Editing a nanobody against the UPF0235 protein A2X53_07800

A lone glutamate is the only acidic residue in this site on A2X53_07800, a UPF0235 protein from candidate-phyla bacteria. It lies on a strand, and the site also takes in loops and an alanine-rich helix. The binder is a 126-residue nanobody. None of its versions was made or tested, so all structures and binding effects here are predictions.

Target sequence: MTAPPSTREARLLHVRVRPGASRSEVLGWEGETLRVCVTSPPEEGRATRAVAALLAAALGVPPSSVELVRGGAARDKFFRVRGLDPAGLKARLGKESSR

Starting nanobody: QVQLQESGGGLVAAGGSLRLSCAASGNSIEFYNMGWYRQAPGKERELVASINSGGSTNYADSVKGRFTISRDNAKNTVYLAMASLKPEDTAVYYCAAGAALRGSPSITSESDVDYWGQGTQVTVSS

Computed backbone of the complex, before any changes:
Amino acid sequence: MTAPPSTREARLLHVRVRPGASRSEVLGWEGETLRVCVTSPPEEGRATRAVAALLAAALGVPPSSVELVRGGAARDKFFRVRGLDPAGLKARLGKESSR
Amino acid sequence: QVQLQESGGGLVAAGGSLRLSCAASGNSIEFYNMGWYRQAPGKERELVASINSGGSTNYADSVKGRFTISRDNAKNTVYLAMASLKPEDTAVYYCAAGAALRGSPSITSESDVDYWGQGTQVTVSS
């Protein structure tokens, strides 16, 4: 029997993406959502690949450890990071973002 | 998860020029602030130049006007062009990378560095 959907989704990293920015950067947390910006345009999966690589840089993991699960064309993307739980991700990625 | 490999070091006469390269693998340098450090024998390692993920540069006073850091994200490579070399520039030069985080706008100290290269020797003869 598979785990309840909410349990599986609670292990995902929720990322809100600003594409087309002047530089790529982790902006910080807003609640349980990580805010990021990337220089890549939103088309053809480029923003998704850029966000995965940015997260890998910030977390000190290989890019192959960061997998998009949901939100391919959306600004709200959900990633699985192999070997890290949500609390560990929050600690590694630092302080709350101001909007 | 980034490997950094320096090249281009060697022996050069005072007043000469050299260009160091730092090839990165494992991720794209566009997501990193980059820098060059150097360590002369018996001295502490010191930051020589930095270039952040947005392209802004900074230099140690001892090298301003003589050294130029640059990055080529397409080739995943950072460079240090060194001109008007002096015997005092003799050192092992290290490439450095730190993740581009909101609270770390550039490399300013070793606590900003996540990955180091293995170093390349530069020797300036008088």
């Amino acid at each position: 029997m598979t785990a309840p959907p909410s349990t599986r989704e609670a292990r995902l990293l929720h990322v809100r993406v600003r594409p087309g920015a002047s530089r790529s950067e982790v902006l910080g947390w807003e609640g349980e959502t990580l805010r990021v910006c990337v220089t890549s345009p939103p088309e053809e999966g480029r923003a998704t690949r850029a966000v995965a690589a940015l997260l890998a840089a910030a977390l000190g993991v290989p890019p192959s450890s960061v997998e998009l699960v949901r939100g391919g064309a959306a600004r709200d993307k959900f990633f699985r990071v192999r070997g890290l739980d949500p609390a560990g991700l929050k600690a590694r990625l630092g302080k709350e973002s101001s909007r | 998860q980034v490997q950094l490999q320096e090249s281009g070091g060697g022996l050069v006469a005072a007043g000469g020029s050299l260009r160091l390269s730092c090839a990165a693998s494992g991720n794209s340098i566009e997501f990193y602030n980059m820098g060059w450090y150097r360590q002369a024998p018996g001295k502490e390692r010191e930051l020589v130049a930095s270039i952040n993920s947005g392209g802004s540069t900074n230099y140690a006073d001892s090298v301003k006007g003589r050294f130029t850091i640059s990055r080529d994200n397409a080739k995943n490579t950072v460079y240090l062009a060194m001109a008007s070399l002096k015997p005092e520039d003799t050192a092992v030069y290290y490439c450095a990378a730190g993740a581009a985080l909101r609270g770390s706008p550039s490399i300013t100290s070793e606590s900003d560095v996540d990955y180091w290269g293995q170093g390349t020797q530069v020797t300036v003869s008088s």

Numbering runs sequentially along each chain and follows no antibody scheme. At the start, the binder's first loop, CDR1, lays N27, F31 and Y32 against the target's helix, while L101 and R102 of CDR3 meet the strand carrying target E25, V26 and L27. The binder's framework Q1 hydrogen-bonds to the backbone of target G60. Each candidate makes one edit to the template, meaning the best design so far.

1. Does A to P at position 99 leave binding intact? Yes, and predicted binding improves. In CDR3, alanine only grazes target A57 and A58, whereas proline packs against A58. Binder A100 and R102 gain packing on target E25, although R102 also nears the like charge of target R23. Binder L101 loses target A58, and R102 loses its hydrogen bond to the backbone of target L27. Proline's ring may both fill space and stiffen the loop. The edit joins the template.

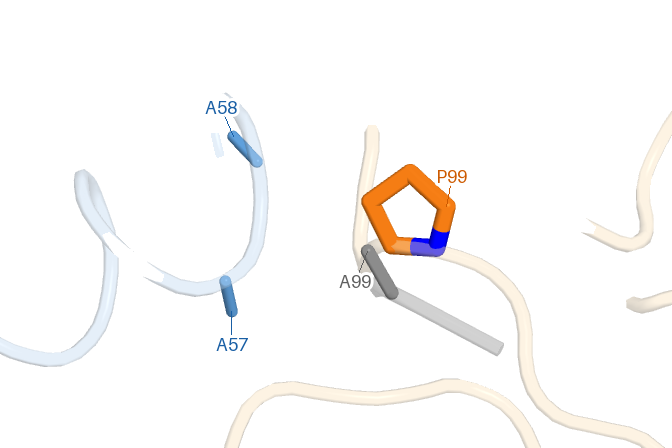
A to P at position 99 beside target A57 and A58, with the old side chain gray, the new one orange and target residues blue. In every panel, a dashed line is a polar contact in that particular model; a bond that most other predictions lack is treated as absent in the text.

2. If we swap in V to A at position 113, does the binder hold the target any differently? Yes, it is predicted to hold on better. Neither side chain makes steady target contact from this CDR3 position, but binder Q1 gains a backbone-to-backbone hydrogen bond with target V61. The benefit is presumably indirect, perhaps through how the loop settles. This edit is carried forward too.

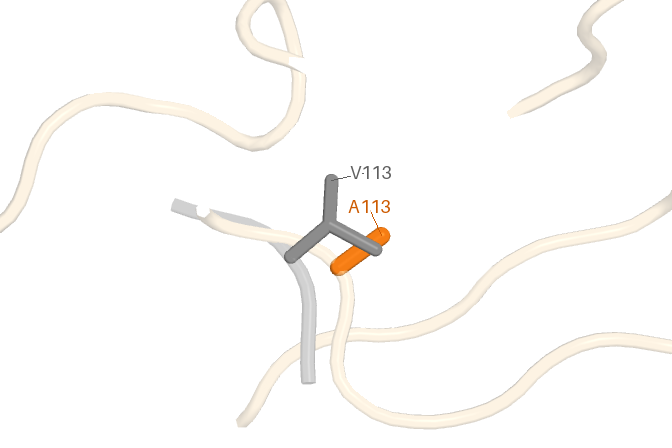
V to A at position 113, with no target residue near enough to draw.

3. How does G to Y at position 54 rate as a change to binding? Very harmful, by prediction. This CDR2 glycine lightly brushes target R23, and with tyrosine the candidate has no reliable bound arrangement. The loop may need glycine's small size or its backbone freedom.

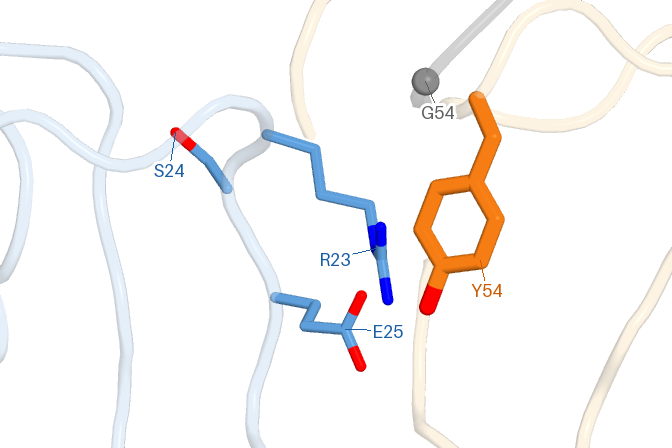
G to Y at position 54, with target R23, S24 and E25.

4. True or false: would N to D at position 27 boost affinity? False; predicted affinity falls sharply. In CDR1, asparagine hydrogen-bonds to the backbone of target A53 and rests on target P63. The aspartate candidate cannot be placed with confidence. Aspartate has nearly the same shape but adds a charge and lacks the amide hydrogen-bond donor, which probably matters here.

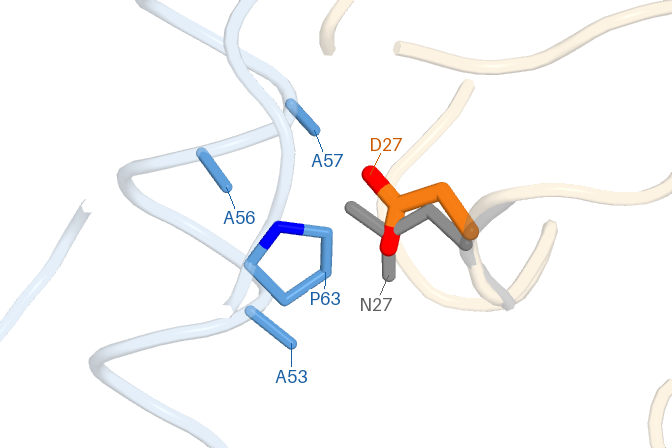
N to D at position 27, laid onto the template's pose, with target A53, A56, A57 and P63.

5. Would the candidate with A to F at position 100 outcompete the template? No, it is expected to lose badly. This CDR3 alanine lies against target E25 and shares a backbone hydrogen bond with target V26. With phenylalanine, no convincing complex emerges. Backbone pairing needs a close approach, which a large ring may obstruct.

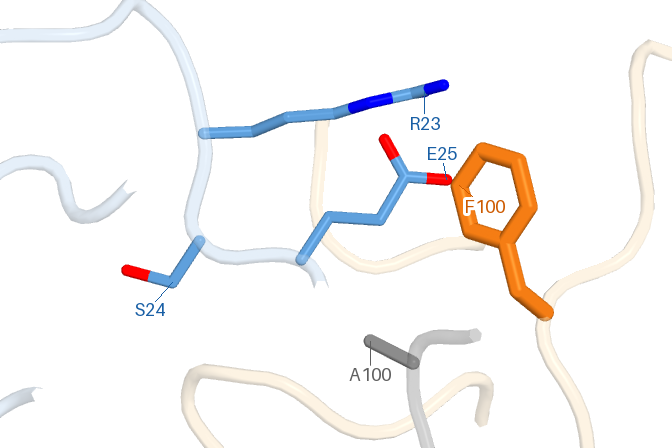
A to F at position 100, overlaid on the template's pose, with target R23, S24 and E25.

6. Does P to K at position 99 leave binding intact? No, it severely impairs predicted binding. Proline sits against target A58, whereas the lysine candidate finds no dependable position on the target. A long, charged chain seems ill suited to this nonpolar patch, and it also gives up proline's restraint on CDR3.

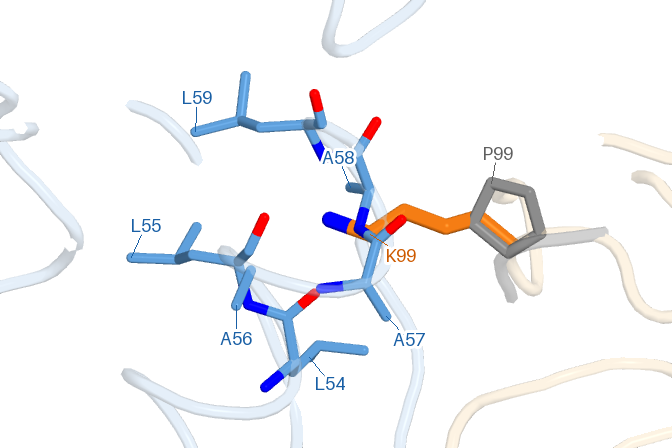
P to K at position 99, set onto the template's pose, with target L54 through L59.

7. With G to N at position 54, does the binder's hold change? Yes, its modelled hold is much weaker. Asparagine packs against target R23, which glycine only skims, but the neighboring binder S53 loses its hydrogen bond to the backbone of target S24. Together with the tyrosine result, this suggests that a side chain here disturbs the fit of CDR2, even when it adds a contact.

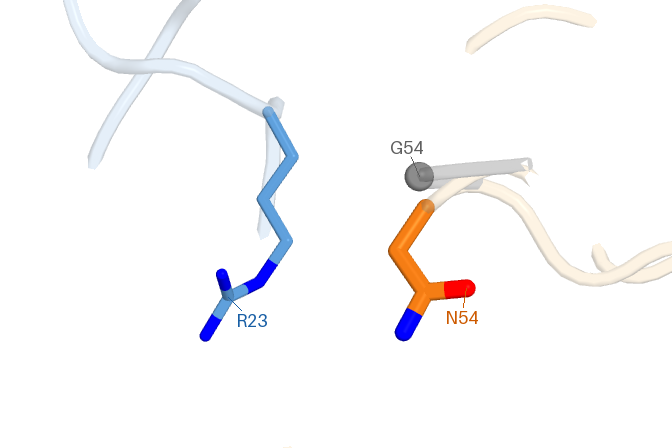
G to N at position 54, beside target R23.

8. How should N to W at position 27 be rated? It is predicted to be highly damaging. The edit removes the amide that bonds to the backbone of target A53 and lies against target P63, and no trustworthy binding mode remains. Since aspartate also fares badly, the position appears to need a side chain that is both compact and able to donate a hydrogen bond.

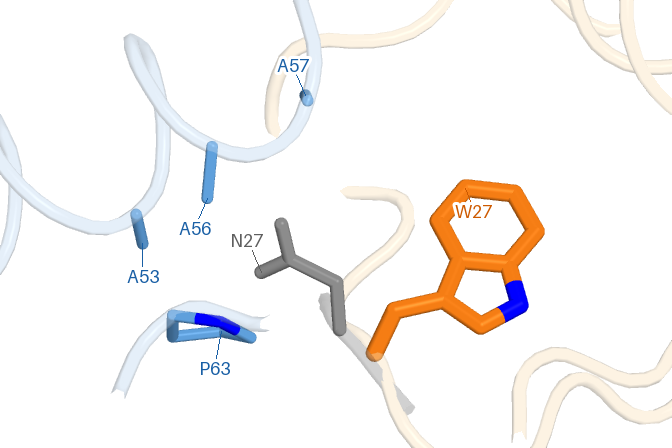
N to W at position 27, laid onto the template's pose, near target A53, A56, A57 and P63.

9. Is it true or false that F to I at position 31 raises affinity? False; computed affinity drops steeply. The CDR1 phenylalanine spans target S24, A50, A53 and L54, while the isoleucine candidate's placement is uncertain. Both residues are hydrophobic, so the likely difference is shape: a shorter, branched chain may not cover the surface that a flat ring does.

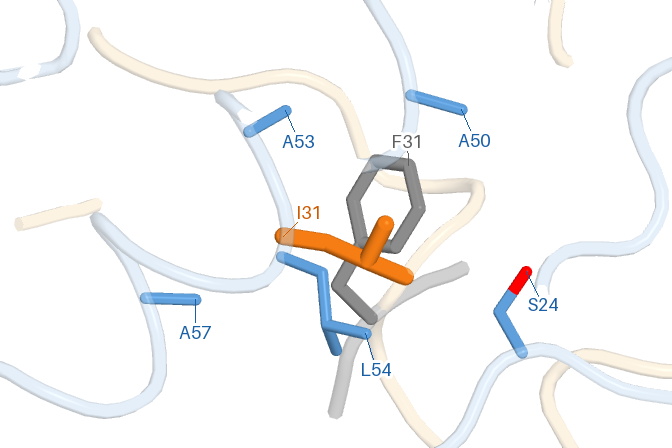
F to I at position 31, among target S24, A50, A53, L54 and A57.

10. Would P to F at position 99 let the candidate beat the template to the target? No, it is predicted to fall far behind. Proline's contact with target A58 gives way to a complex with no well-defined arrangement. Nonpolar character alone seems insufficient. As with lysine, the cause could be excess size, lost loop rigidity or both.

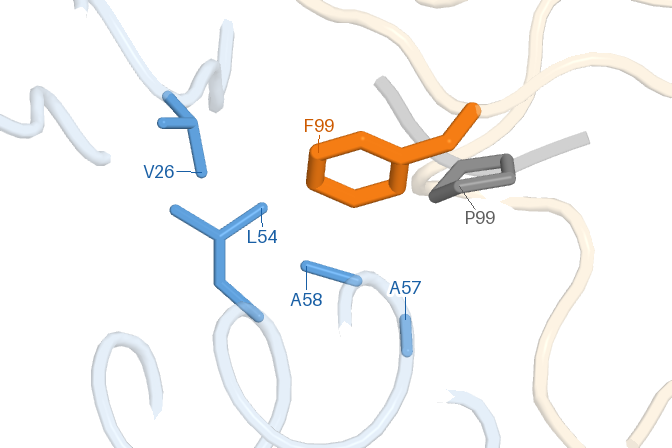
P to F at position 99, with target V26, L54, A57 and A58.

11. Does binding survive F to Y at position 31? Yes, predicted binding is essentially untouched. Tyrosine covers target S24, A50, A53 and L54 just as phenylalanine does. Set beside isoleucine, this points to the aromatic ring as the useful feature, with the hydroxyl adding no evident benefit. The template keeps phenylalanine.

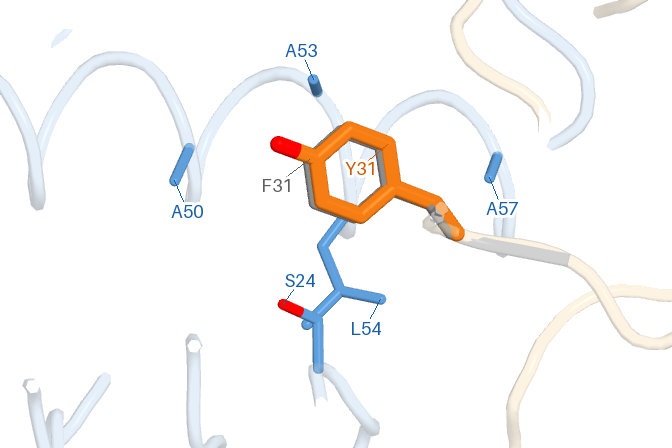
F to Y at position 31, among target S24, A50, A53, L54 and A57.

12. If we swap in L to A at position 101, does the binder grip any differently? Yes, it is expected to lose much of its grip. Leucine packs against target V26, whereas alanine meets target A58 instead. Elsewhere, binder P99 loses target A58, and the hydrogen bonds from binder S53 to target S24 and binder A100 to target V26 disappear. Leucine's bulk may seat CDR3 and so support contacts beyond its own.

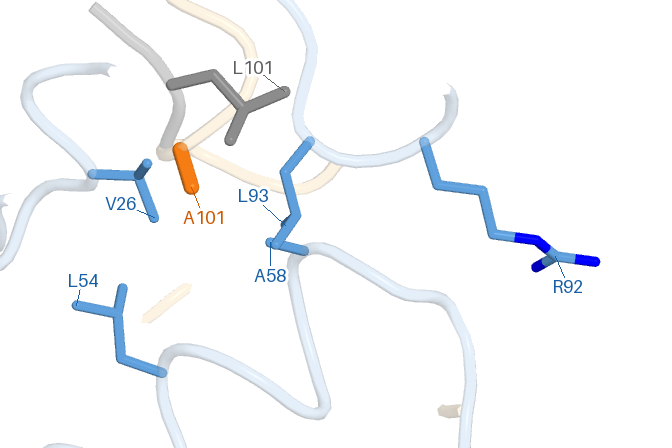
L to A at position 101, with target V26, L54, A58, R92 and L93.

13. What rating does A to N at position 100 earn? Strongly harmful, as modelled. Asparagine still touches target E25 and makes a hydrogen bond to the backbone of target S24, but alanine's backbone pairing with target V26 is gone. The new bond seems a poor substitute. With phenylalanine also disfavored, a small residue appears to suit this position.

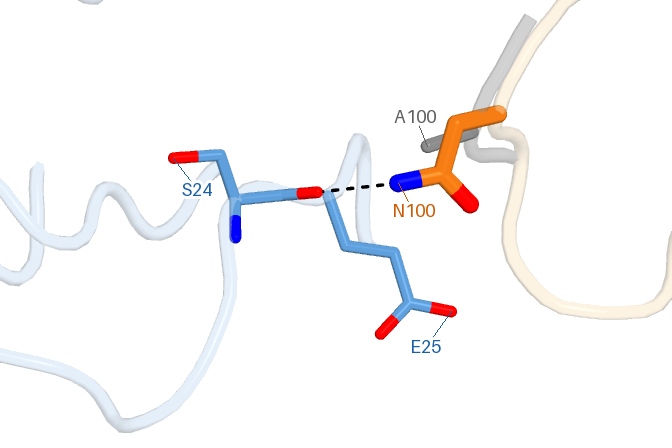
A to N at position 100, beside target S24 and E25.

14. True or false: does R to F at position 102 increase affinity? False; predicted affinity goes far down. This CDR3 arginine packs against target E25 and L27 and forms a salt bridge with E25, despite lying near target R23. Phenylalanine keeps the backbone hydrogen bonds to target E25 and V26 and lies against target L27 and S98. It loses the salt bridge and the packing on the glutamate, which probably accounts for the decline.

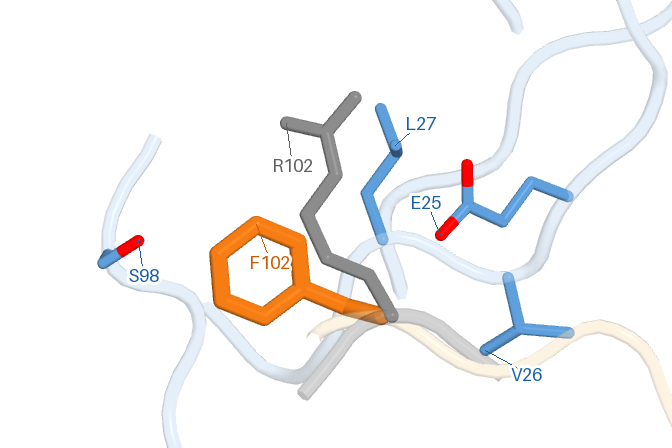
R to F at position 102, with target E25, V26, L27 and S98.

15. Would the candidate with S to D at position 53 outcompete the template? No, it is predicted to lose by a wide margin. The CDR2 serine hydrogen-bonds to the backbone of target S24, and with aspartate the binder cannot be reliably positioned. Although target R23 is nearby, a carboxylate may be unable to stand in for the small, neutral hydroxyl.

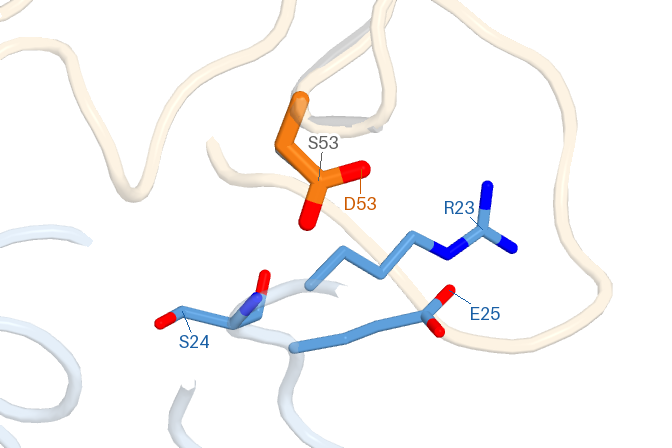
S to D at position 53, overlaid on the template's pose, with target R23, S24 and E25.

16. Does P to R at position 105 preserve binding? Yes, and it improves computed binding. Neither residue keeps a steady contact with the target from this part of CDR3, so the contacts do not explain the gain. A change in the loop's preferred shape is one possibility. The edit enters the template.

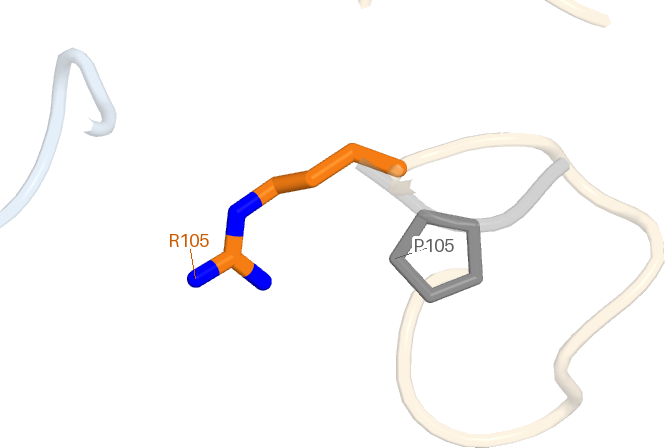
P to R at position 105, with no target residue close enough to show.

17. Does the binder hold on any differently with G to L at position 103? Yes, its predicted hold weakens greatly. This CDR3 glycine has no lasting target contact, yet the leucine candidate lacks a credible bound structure. Glycine may let the chain turn just after binder R102, where leucine could strain the backbone or crowd the target.

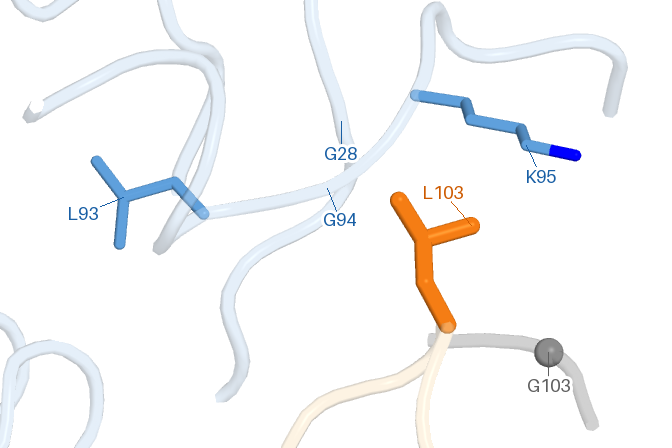
G to L at position 103, with target G28, L93, G94 and K95.

18. How does T to R at position 108 rate? Very harmful, according to the prediction. Neither residue steadily touches the target from this CDR3 position. The only contact change is that binder R102 no longer lies close to target R23, which should ease repulsion and so leaves the loss unexplained. Compared with position 105, this suggests that extra positive charge is no general recipe.

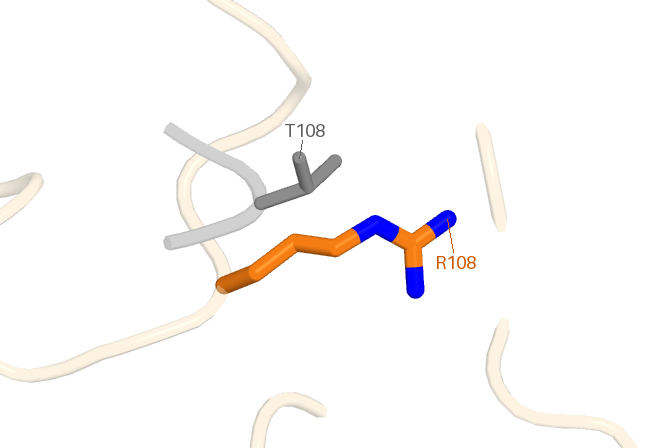
T to R at position 108, with no target residue within drawing range.

19. Would L to N at position 101 give the candidate an edge over the template? No, it is expected to be much the weaker binder. Leucine rests on target V26, while asparagine only brushes target E25, V26, L27, A58 and R92. Binder Q1 loses its backbone bond to target V61, and binder R102 no longer packs against target E25 or lies near target R23. Asparagine is similar in size but polar, so this and the alanine result suggest a need for hydrophobic bulk.

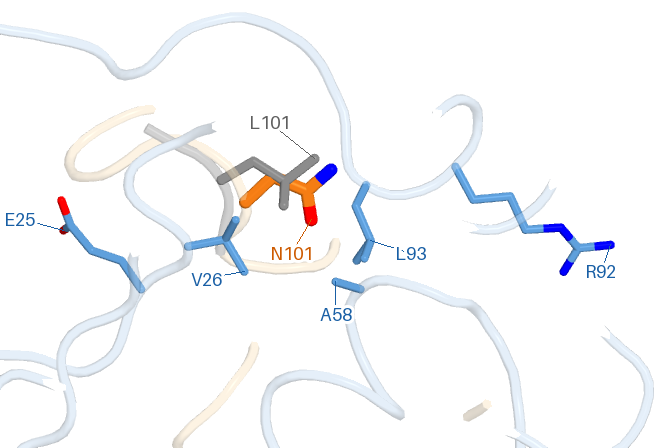
L to N at position 101, with target E25, V26, A58, R92 and L93.

The best design combines A to P at position 99, V to A at position 113 and P to R at position 105. It is predicted to bind far better than the starting nanobody, and its interface is modelled with confidence.

Final nanobody: QVQLQESGGGLVAAGGSLRLSCAASGNSIEFYNMGWYRQAPGKERELVASINSGGSTNYADSVKGRFTISRDNAKNTVYLAMASLKPEDTAVYYCAAGPALRGSRSITSESDADYWGQGTQVTVSS

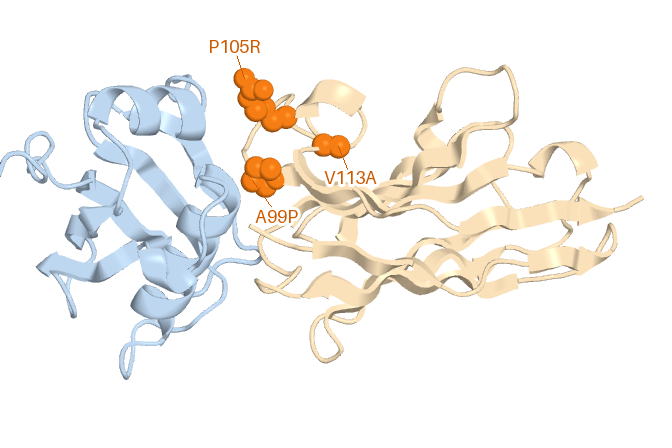
The whole final complex, with the target pale blue, the binder pale orange and the side chains that differ from the start as orange spheres.

Along the target's strand, the predictions favor a closely fitted CDR3: a small alanine at binder position 100, a bulky hydrophobic leucine at 101 and an arginine at 102. The backbones at 100 and 102 pair with target V26, the leucine packs against it, and the arginine forms a salt bridge with target E25.

Against the helix, they favor proline at binder position 99, an aromatic F or Y at 31 and asparagine at 27. In CDR2 they favor serine at 53, bonded to the backbone of target S24, followed by glycine at 54. Binder Q1, Y32 and S104 also meet target V61, A57 and K95 respectively, though no candidate tests them.

The predictions argue against replacing the binder's glycines at 54 and 103, enlarging 99 or 100, putting aspartate at 27 or 53, making 101 small or polar, and trading the arginine at 102 for a ring. Positions without steady target contact need individual judgment, since the predictions favor alanine at 113 and arginine at 105 but strongly disfavor arginine at 108.